# A nanobody at the strand edge of phosphoribosylformylglycinamidine synthase

The starting design is a 122-residue nanobody that sits along a beta strand of its target, phosphoribosylformylglycinamidine synthase from Thermoproteaceae (possibly just one domain of it).

Target sequence: MKYAVYLNVTYKPSIRDPEGETISKDLLGRLGYSVEVRAGKCLVLVIDAQSPEEAASNALKIAKEARLGNPNVHVVEVLKVAPL

Starting nanobody: DVQLVESGGGSVQAGGSLRLSCAASGRTYSIGRVAWFRQAPGKEREFVVAINLIYDTTSYADSVKGRFTISVDNAKDTVYLQMNSLKPEDTAVYYCAAQDRLTEDGERRKYWGLGTQVTVSS

Computed backbone of the complex, before any changes:
Amino acid sequence: MKYAVYLNVTYKPSIRDPEGETISKDLLGRLGYSVEVRAGKCLVLVIDAQSPEEAASNALKIAKEARLGNPNVHVVEVLKVAPL
Amino acid sequence: DVQLVESGGGSVQAGGSLRLSCAASGRTYSIGRVAWFRQAPGKEREFVVAINLIYDTTSYADSVKGRFTISVDNAKDTVYLQMNSLKPEDTAVYYCAAQDRLTEDGERRKYWGLGTQVTVSS
């Protein structure tokens, strides 16, 4: 069965996020908002698996092997798994 | 950090109903699973129900199936537990628990509320 696994790649909380800071200060700040922003990349992996749990596990294994994030500075997390 | 606050506990006669609330605050977007546990005097804490926000699934302990229903109000960051057809053996302190989403490194933080008392009298 095919599953869509939504992976989110963001900087670790302790690491500066220049894109998020730019959005917060230069875009939202100029509009009068006081909002902290953390920017990330959502990657949707279409995976054949026997369960949504297996699909999530396989997606995280692929992300690690393919270095979809840098483990020194990023967190790679599963946001959602949906059947297709 | 995430904080969880339960409410809605109280006393009710057998056959009655109560609705518990678990309000989350803080980094609520990191939560992937929410569950209710309960602990009766002299007993170990036991699982009641969970909702997995990653897979959009729910699971119930056999002892509460058909009587209890979990639901989510995302606009309020609140999870509800509707308890119907209550029995004296449902008497316990009910705890809301939450768990972070799955990550590549496998570490998941857990968060616990302080609990709310439910008493069901015969």
């Amino acid at each position: 069965m095919k599953y869509a696994v939504y992976l989110n790649v963001t900087y670790k909380p302790s690491i500066r996020d220049p894109e998020g800071e730019t959005i917060s200060k230069d875009l939202l700040g100029r509009l009068g908002y006081s909002v902290e922003v953390r920017a990330g990349k959502c990657l949707v992996l279409v995976i054949d698996a026997q369960s949504p749990e297996e699909a999530a596990s396989n997606a995280l294994k692929i992300a690690k092997e393919a270095r979809l994030g840098n483990p020194n500075v990023h967190v790679v997390e599963v946001l959602k798994v949906a059947p297709l | 950090d995430v904080q969880l606050v339960e409410s809605g506990g109280g006393s009710v006669q057998a056959g009655g109903s109560l609705r518990l609330s678990c309000a989350a605050s803080g980094r609520t977007y990191s939560i992937g699973r929410v569950a209710w546990f309960r602990q009766a005097p002299g007993k170990e804490r036991e699982f009641v129900v969970a909702i997995n926000l990653i897979y959009d699934t729910t699971s119930y302990a056999d002892s509460v199936k058909g009587r209890f229903t979990i639901s989510v109000d995302n606009a309020k960051d609140t999870v509800y537990l509707q308890m119907n057809s209550l029995k004296p053996e449902d008497t316990a302190v009910y705890y809301c628990a939450a768990q972070d989403r799955l990550t590549e490194d496998g570490e998941r933080r857990k968060y616990w509320g302080l609990g709310t008392q439910v008493t069901v009298s015969s």

Numbering runs sequentially along each chain, without an antibody scheme. Every structure here is computed, and every change in binding is a model's judgment of the interface rather than a measurement.

In the nanobody's CDR3 loop, E104, L102 and R101 hydrogen-bond to the backbone of target V76, V78 and L79 respectively, while T103 rests against target E77. In CDR2, I54 pairs its backbone with target V81, and Y55 lies across target P52, E53 and V81.

Each step mutates the incumbent, the best design so far, and is compared with it. All mutations are in the nanobody.

## Where CDR2 and CDR3 meet the target

Step 1. Does Y55->L make the nanobody bind better? Prediction: no, it binds worse.

Tyrosine spreads its ring over target P52, E53 and V81. With the smaller, branched leucine, the complex cannot be placed with confidence, so there are no new contacts to interpret. Y55 stays.

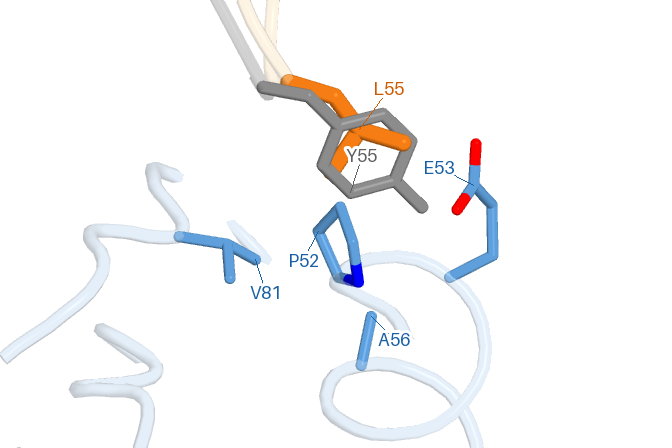
Y55->L beside target P52, E53, A56 and V81, with the old side chain gray, the new one orange and target residues blue. Here and below, any dashes link polar atoms that lie close in one sampled model; the text goes by what most predictions agree on, which may be fewer bonds.

Step 2. Could E104->W give a tighter hold? Prediction: yes, a tighter hold.

Glutamate at this CDR3 position touches target K64 and V76. Tryptophan keeps both, along with the backbone bond to V76, and also reaches target L60, A63, G69, N70, P71 and V75. Its broad ring probably fills a largely nonpolar hollow between helix, loop and strand. Nearby, nanobody L102 shifts from target V78 to L60, and I54 picks up target L79. This design becomes the incumbent.

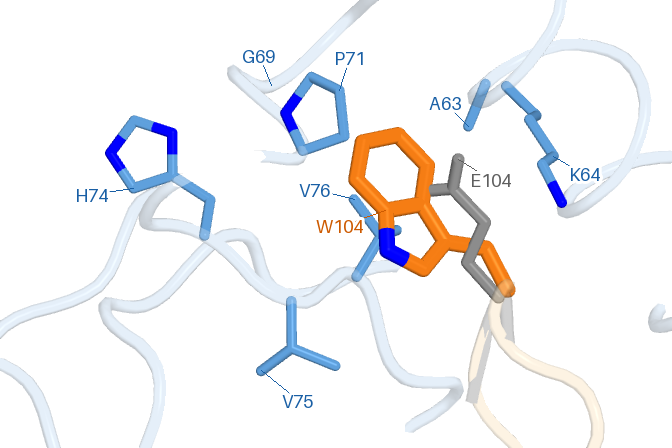
E104->W among target A63, K64, G69, P71, H74, V75 and V76.

Step 3. Good or bad for binding: L53->Y, L102->E and T103->N together? Prediction: good.

In CDR2, position 53 only grazes target K80, before and after. In CDR3, E102 keeps the backbone bond to target V78 and leans on that residue, where leucine leaned on target L60. N103 meets target V75 and E77, as threonine did. These modest shifts do not explain the gain or single out a mutation. All three are carried forward.

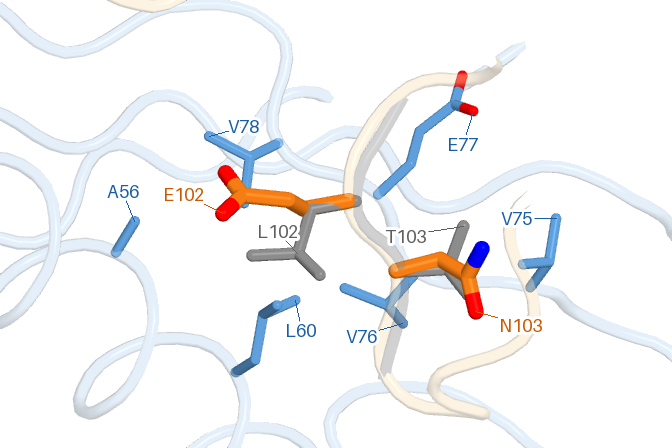
L102->E and T103->N near target A56, L60, V75, V76, E77 and V78.

Step 4. Do I54->M, R101->Y and N103->S improve binding? Prediction: no, binding drops.

M54 keeps its backbone bond and its contact with target V78, but lets go of target L79 and K80. Y101 adds target V78, yet cannot replace the salt bridge that arginine makes with target E77 in the incumbent. S103 loses target V75, as does the unchanged W104. Any of these losses could matter, and the incumbent stands.

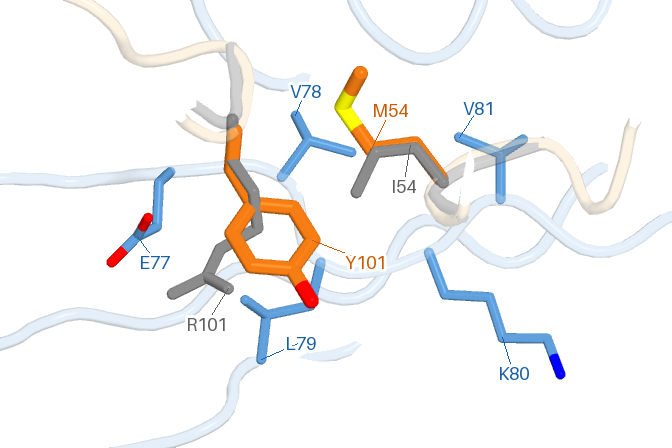
I54->M and R101->Y along target E77, V78, L79, K80 and V81.

## CDR1 and target R38

Step 5. Could Y29->E tighten the grip? Prediction: no, the grip stays similar.

Y29, in CDR1, just brushes target R38. Glutamate could in principle pair with that positive charge, but it finds no stable contact, and nanobody N103 slips off target V75. The mutation is not kept.

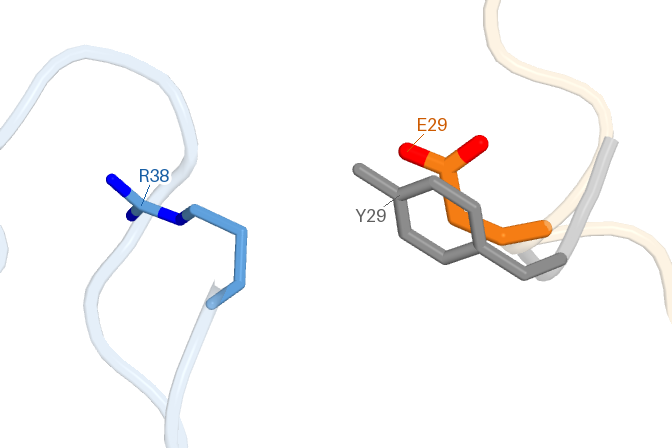
Y29->E near target R38.

Step 6. Is Y29->G good or bad for binding? Prediction: neither.

Glycine removes the side chain and its faint touch on target R38. With two very different replacements tolerated, position 29 appears to contribute little. The incumbent is unchanged.

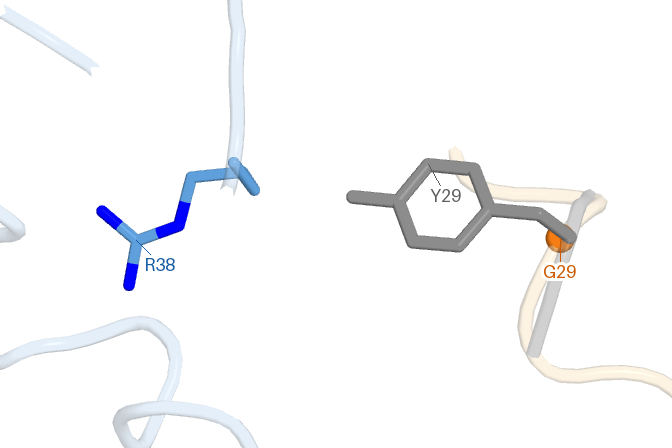
Y29->G near target R38.

## CDR2 and the helix at target P52

Step 7. Do Y53->H, Y55->I and N103->F make a better binder? Prediction: no, it binds far worse.

H53 gains a backbone hydrogen bond to target K80, and F103 keeps asparagine's neighbors. Y55 covers target P52, E53, A56 and V81 in the incumbent, but isoleucine reaches only P52. Elsewhere, I54 loses target L79 while R101 bonds to its backbone. The shrunken contact at 55 is a plausible cause, though it is not isolated here. The set is discarded.

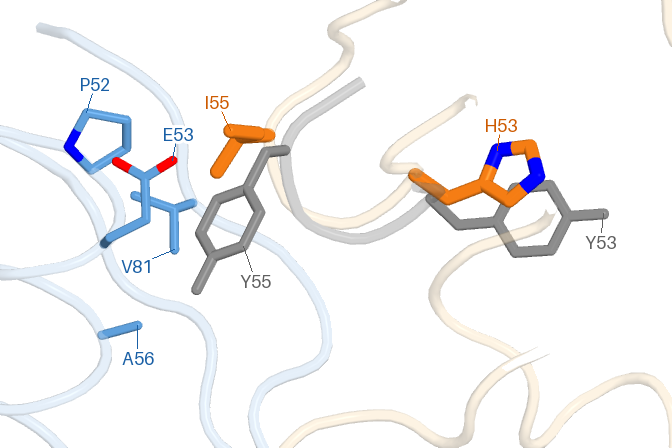
Y55->I and Y53->H with target P52, E53, A56 and V81.

Step 8. Could Y55->G strengthen the hold? Prediction: no, a much looser hold.

Without the ring, contact with target P52, E53 and A56 vanishes, leaving a glancing touch on V81. Nanobody I54 trades target L79 for V81, which apparently cannot compensate. The patch seems to need a large side chain over it, so tyrosine stays.

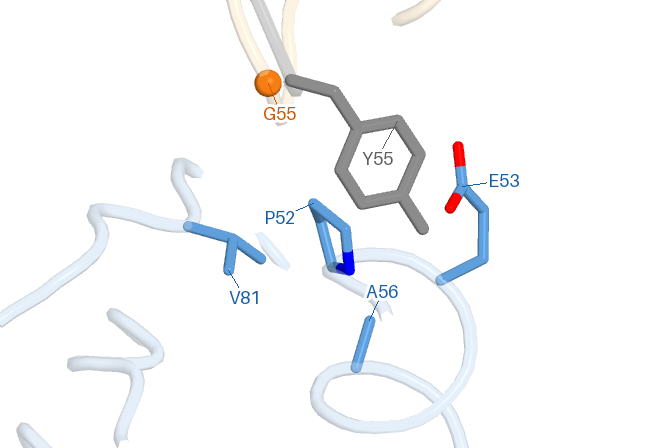
Y55->G facing target P52, E53, A56 and V81.

Step 9. Good or bad for binding: R27->A, Y55->F and R101->K? Prediction: bad.

A27, in CDR1, gives up arginine's contact with target P13. F55 touches the same residues as tyrosine. K101 still lies against target E77 and L79, but the salt bridge disappears even though the charge is preserved. The blame cannot be divided from this step alone, and none of the three is kept.

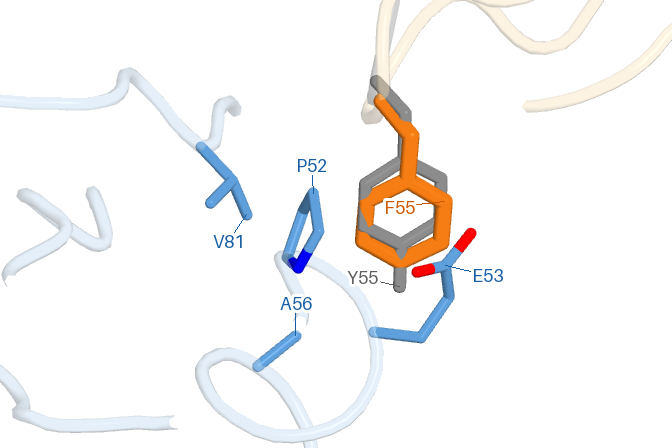
Y55->F against target P52, E53, A56 and V81.

Step 10. Does Y55->L improve binding in the current incumbent? Prediction: no, it binds worse.

This time the complex can be read. Leucine holds target P52 but loses E53, A56 and V81, and nanobody R101 loses its salt bridge to target E77. A branched hydrophobic group seems a poor substitute for a long, flat ring. Y55 remains.

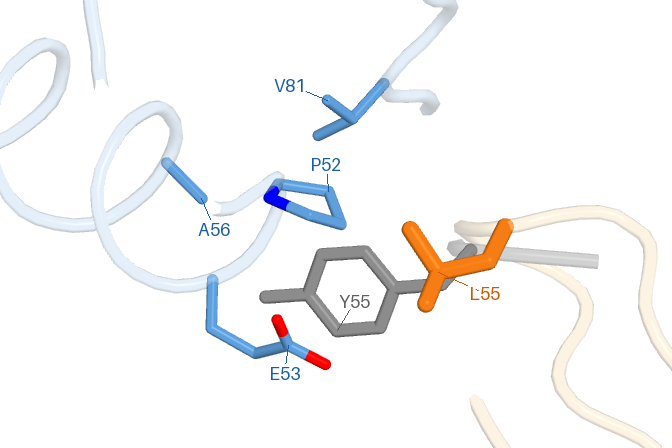
Y55->L in the updated design, with target P52, E53, A56 and V81.

## Side chains across the three loops

Step 11. Could R27->K give a firmer hold? Prediction: no, the hold stays similar.

Arginine rests on target P13, whereas lysine has no lasting partner. That CDR1 contact therefore looks dispensable. The incumbent keeps R27.

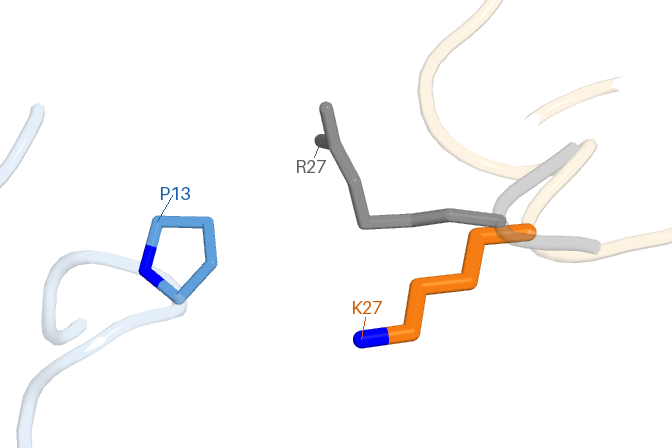
R27->K near target P13.

Step 12. Is Y55->F on its own good or bad for binding? Prediction: bad.

Phenylalanine still covers target P52, E53, A56 and V81, so the contacts do not explain the drop. The only chemical difference is tyrosine's hydroxyl, which suggests that the polar tip matters as well as the ring. This mutation could also account for the result of step 9. It is dropped.

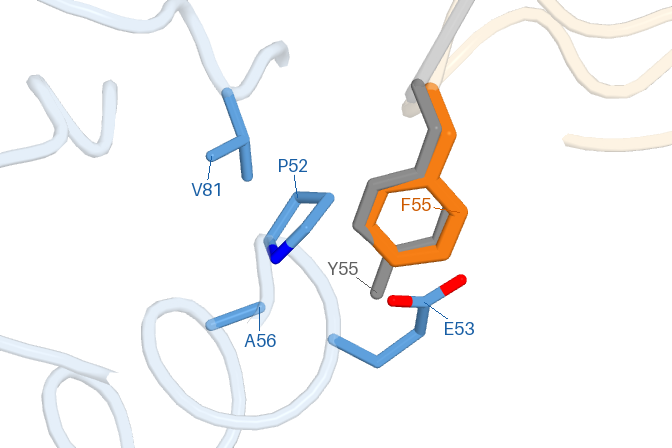
Y55->F alone, against target P52, E53, A56 and V81.

Step 13. Does D56->Q raise binding? Prediction: no, binding stays about the same.

Nanobody D56, in CDR2, forms a salt bridge with target K80. Neutral glutamine simply rests against that lysine. Charge pairs on a protein surface often add little because water competes for both partners, which may be the case here. D56 is retained.

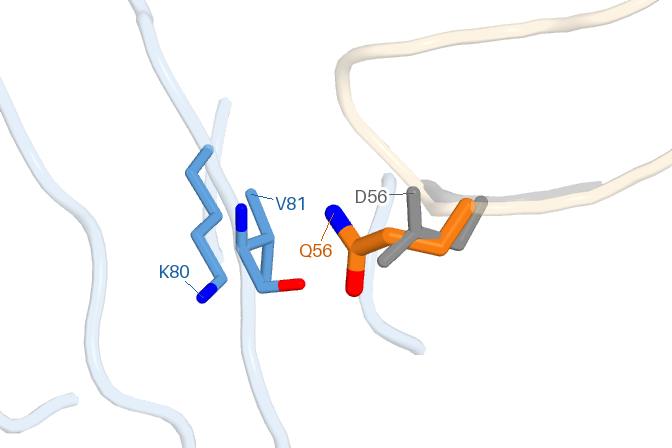
D56->Q beside target K80 and V81.

Step 14. Could N103->T secure a tighter hold? Prediction: no, much the same hold.

This restores the starting residue, and both small polar side chains touch target V75 and E77. The gain in step 3 thus probably came from position 53, position 102 or both. N103 stays.

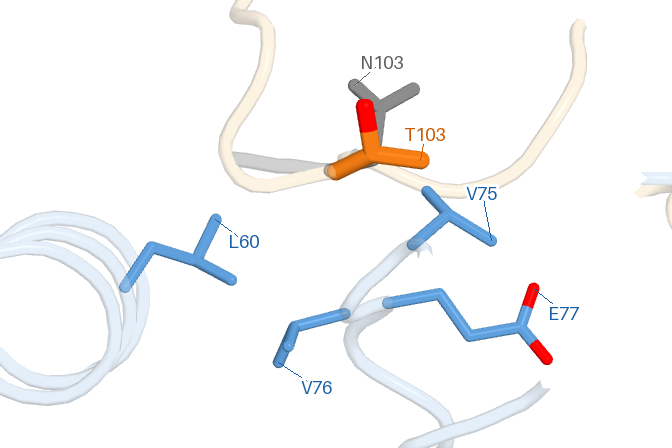
N103->T with target L60, V75, V76 and E77.

## The target strand from V76 to V81

Step 15. Good or bad for binding: Y55->P? Prediction: very bad.

Of tyrosine's partners, proline keeps only target P52. Neighboring I54 also loses its backbone bond to target V81, perhaps because proline's ring constrains the loop. A new contact between E102 and target L60 does not make up the difference, and the incumbent stands.

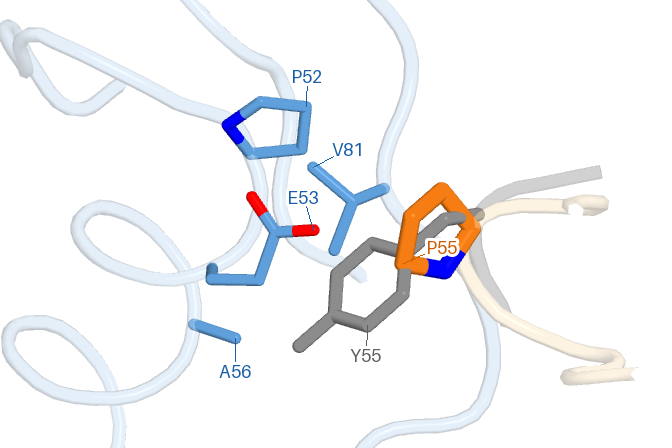
Y55->P facing target P52, E53, A56 and V81.

Step 16. Does W104->D make the nanobody bind better? Prediction: no, it binds worse.

Aspartate stays on target V76 and even adds a hydrogen bond to its backbone. However, it abandons target A63, K64, G69, N70, P71 and V75. As in step 2, broad coverage by a ring seems to suit this hollow better than an acidic group. W104 stays.

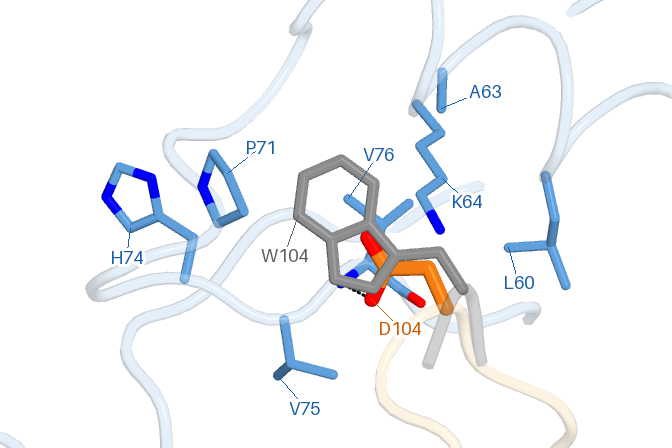
W104->D among target L60, A63, K64, P71, H74, V75 and V76.

Step 17. Could R27->V, Y55->H and R101->L tighten the hold? Prediction: no, a far looser hold.

V27 leaves target P13. H55 keeps target P52 and hydrogen-bonds to E53, but loses A56 and V81. L101 still touches target E77, without the salt bridge or the contact with L79. Elsewhere, I54 gains target V81, E102 gains target L60, and D105 forms a salt bridge with target K64. The losses at 55 and 101 probably outweigh these additions, and the set is rejected.

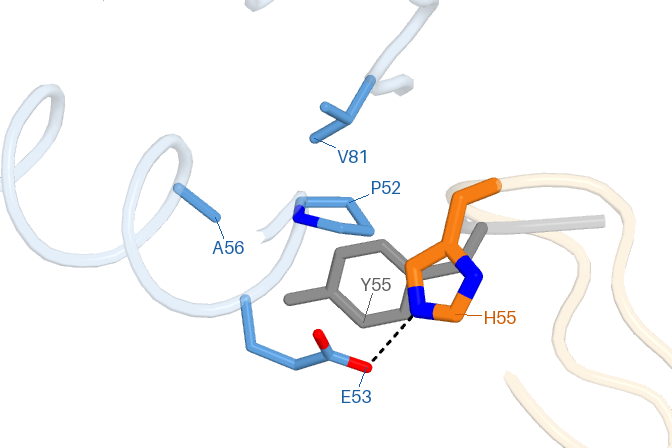
Y55->H against target P52, E53, A56 and V81.

Step 18. Are D56->L, R101->H and W104->L good or bad for binding? Prediction: very bad.

These mutations remove the side chains that pair with target K80 and E77, along with the ring that fills the hollow by target P71. No reliable arrangement of the complex emerges, so the damage cannot be traced to particular contacts. The incumbent is unchanged.

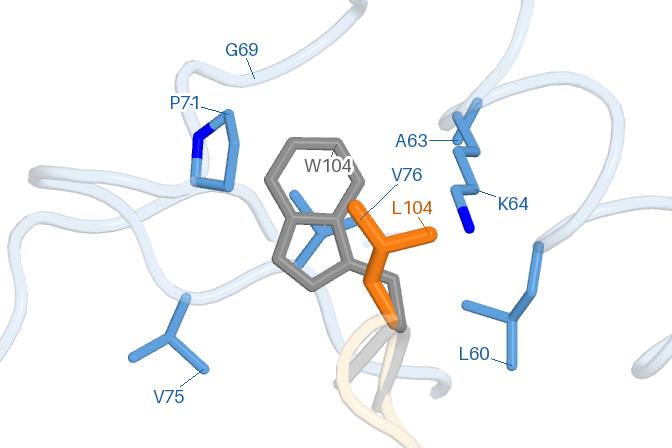
W104->L with target L60, A63, K64, G69, P71, V75 and V76.

Step 19. Does I54->T improve binding? Prediction: yes, binding goes up.

Threonine keeps isoleucine's backbone bond to target V81 and its contacts with V78 and K80, while releasing L79. The contacts alone do not explain the gain. Both residues branch close to the backbone, which suits strand pairing, and the smaller, more polar one may sit more comfortably beside a lysine. T54 is carried forward.

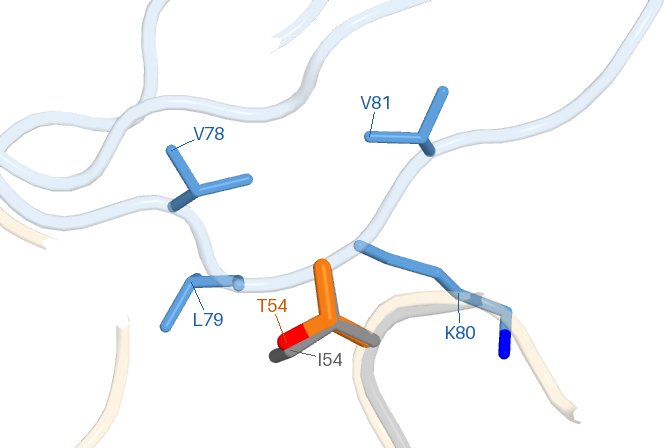
I54->T along target V78, L79, K80 and V81.

## What this target wants

The best design overall carries L53->Y, I54->T, L102->E, T103->N and E104->W. It is predicted to bind far better than the start, with a confidently modelled interface.

Final nanobody: DVQLVESGGGSVQAGGSLRLSCAASGRTYSIGRVAWFRQAPGKEREFVVAINYTYDTTSYADSVKGRFTISVDNAKDTVYLQMNSLKPEDTAVYYCAAQDRENWDGERRKYWGLGTQVTVSS

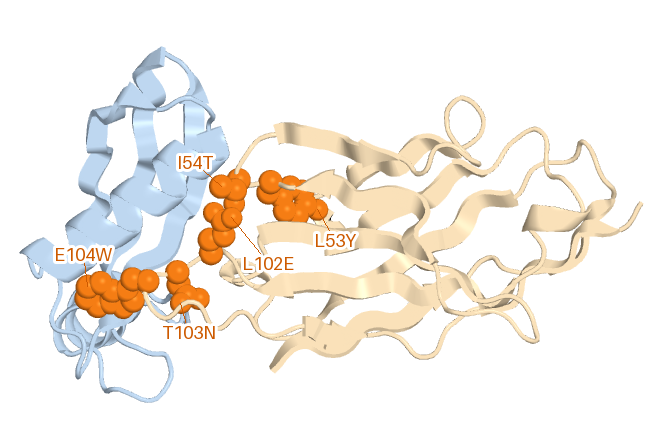
The whole final complex, with the target pale blue, the nanobody pale orange and side chains that differ from the start as orange spheres.

The predictions favor a binder that pairs its backbone with target V76, V78 and V81, through positions 104, 102 and 54, and sets an aromatic side chain at each end of that stretch. Position 104 does best with tryptophan, filling the hollow around target A63, K64 and P71. Position 55 wants tyrosine over target P52, E53, A56 and V81, and even phenylalanine falls short.

Between them, the predictions favor threonine at 54 and accept either asparagine or threonine at 103. Arginine at 101, paired with target E77, looks worth keeping, although it was only ever replaced alongside other mutations. Y53 and E102 likewise have support only in combination. Positions 27, 29 and 56 tolerate the single mutations tried.

The changes to avoid are an acidic residue at 104 and any loss of tyrosine at 55, especially to glycine or proline. In these models, an extra hydrogen bond or salt bridge does not rescue a design that uncovers either aromatic site.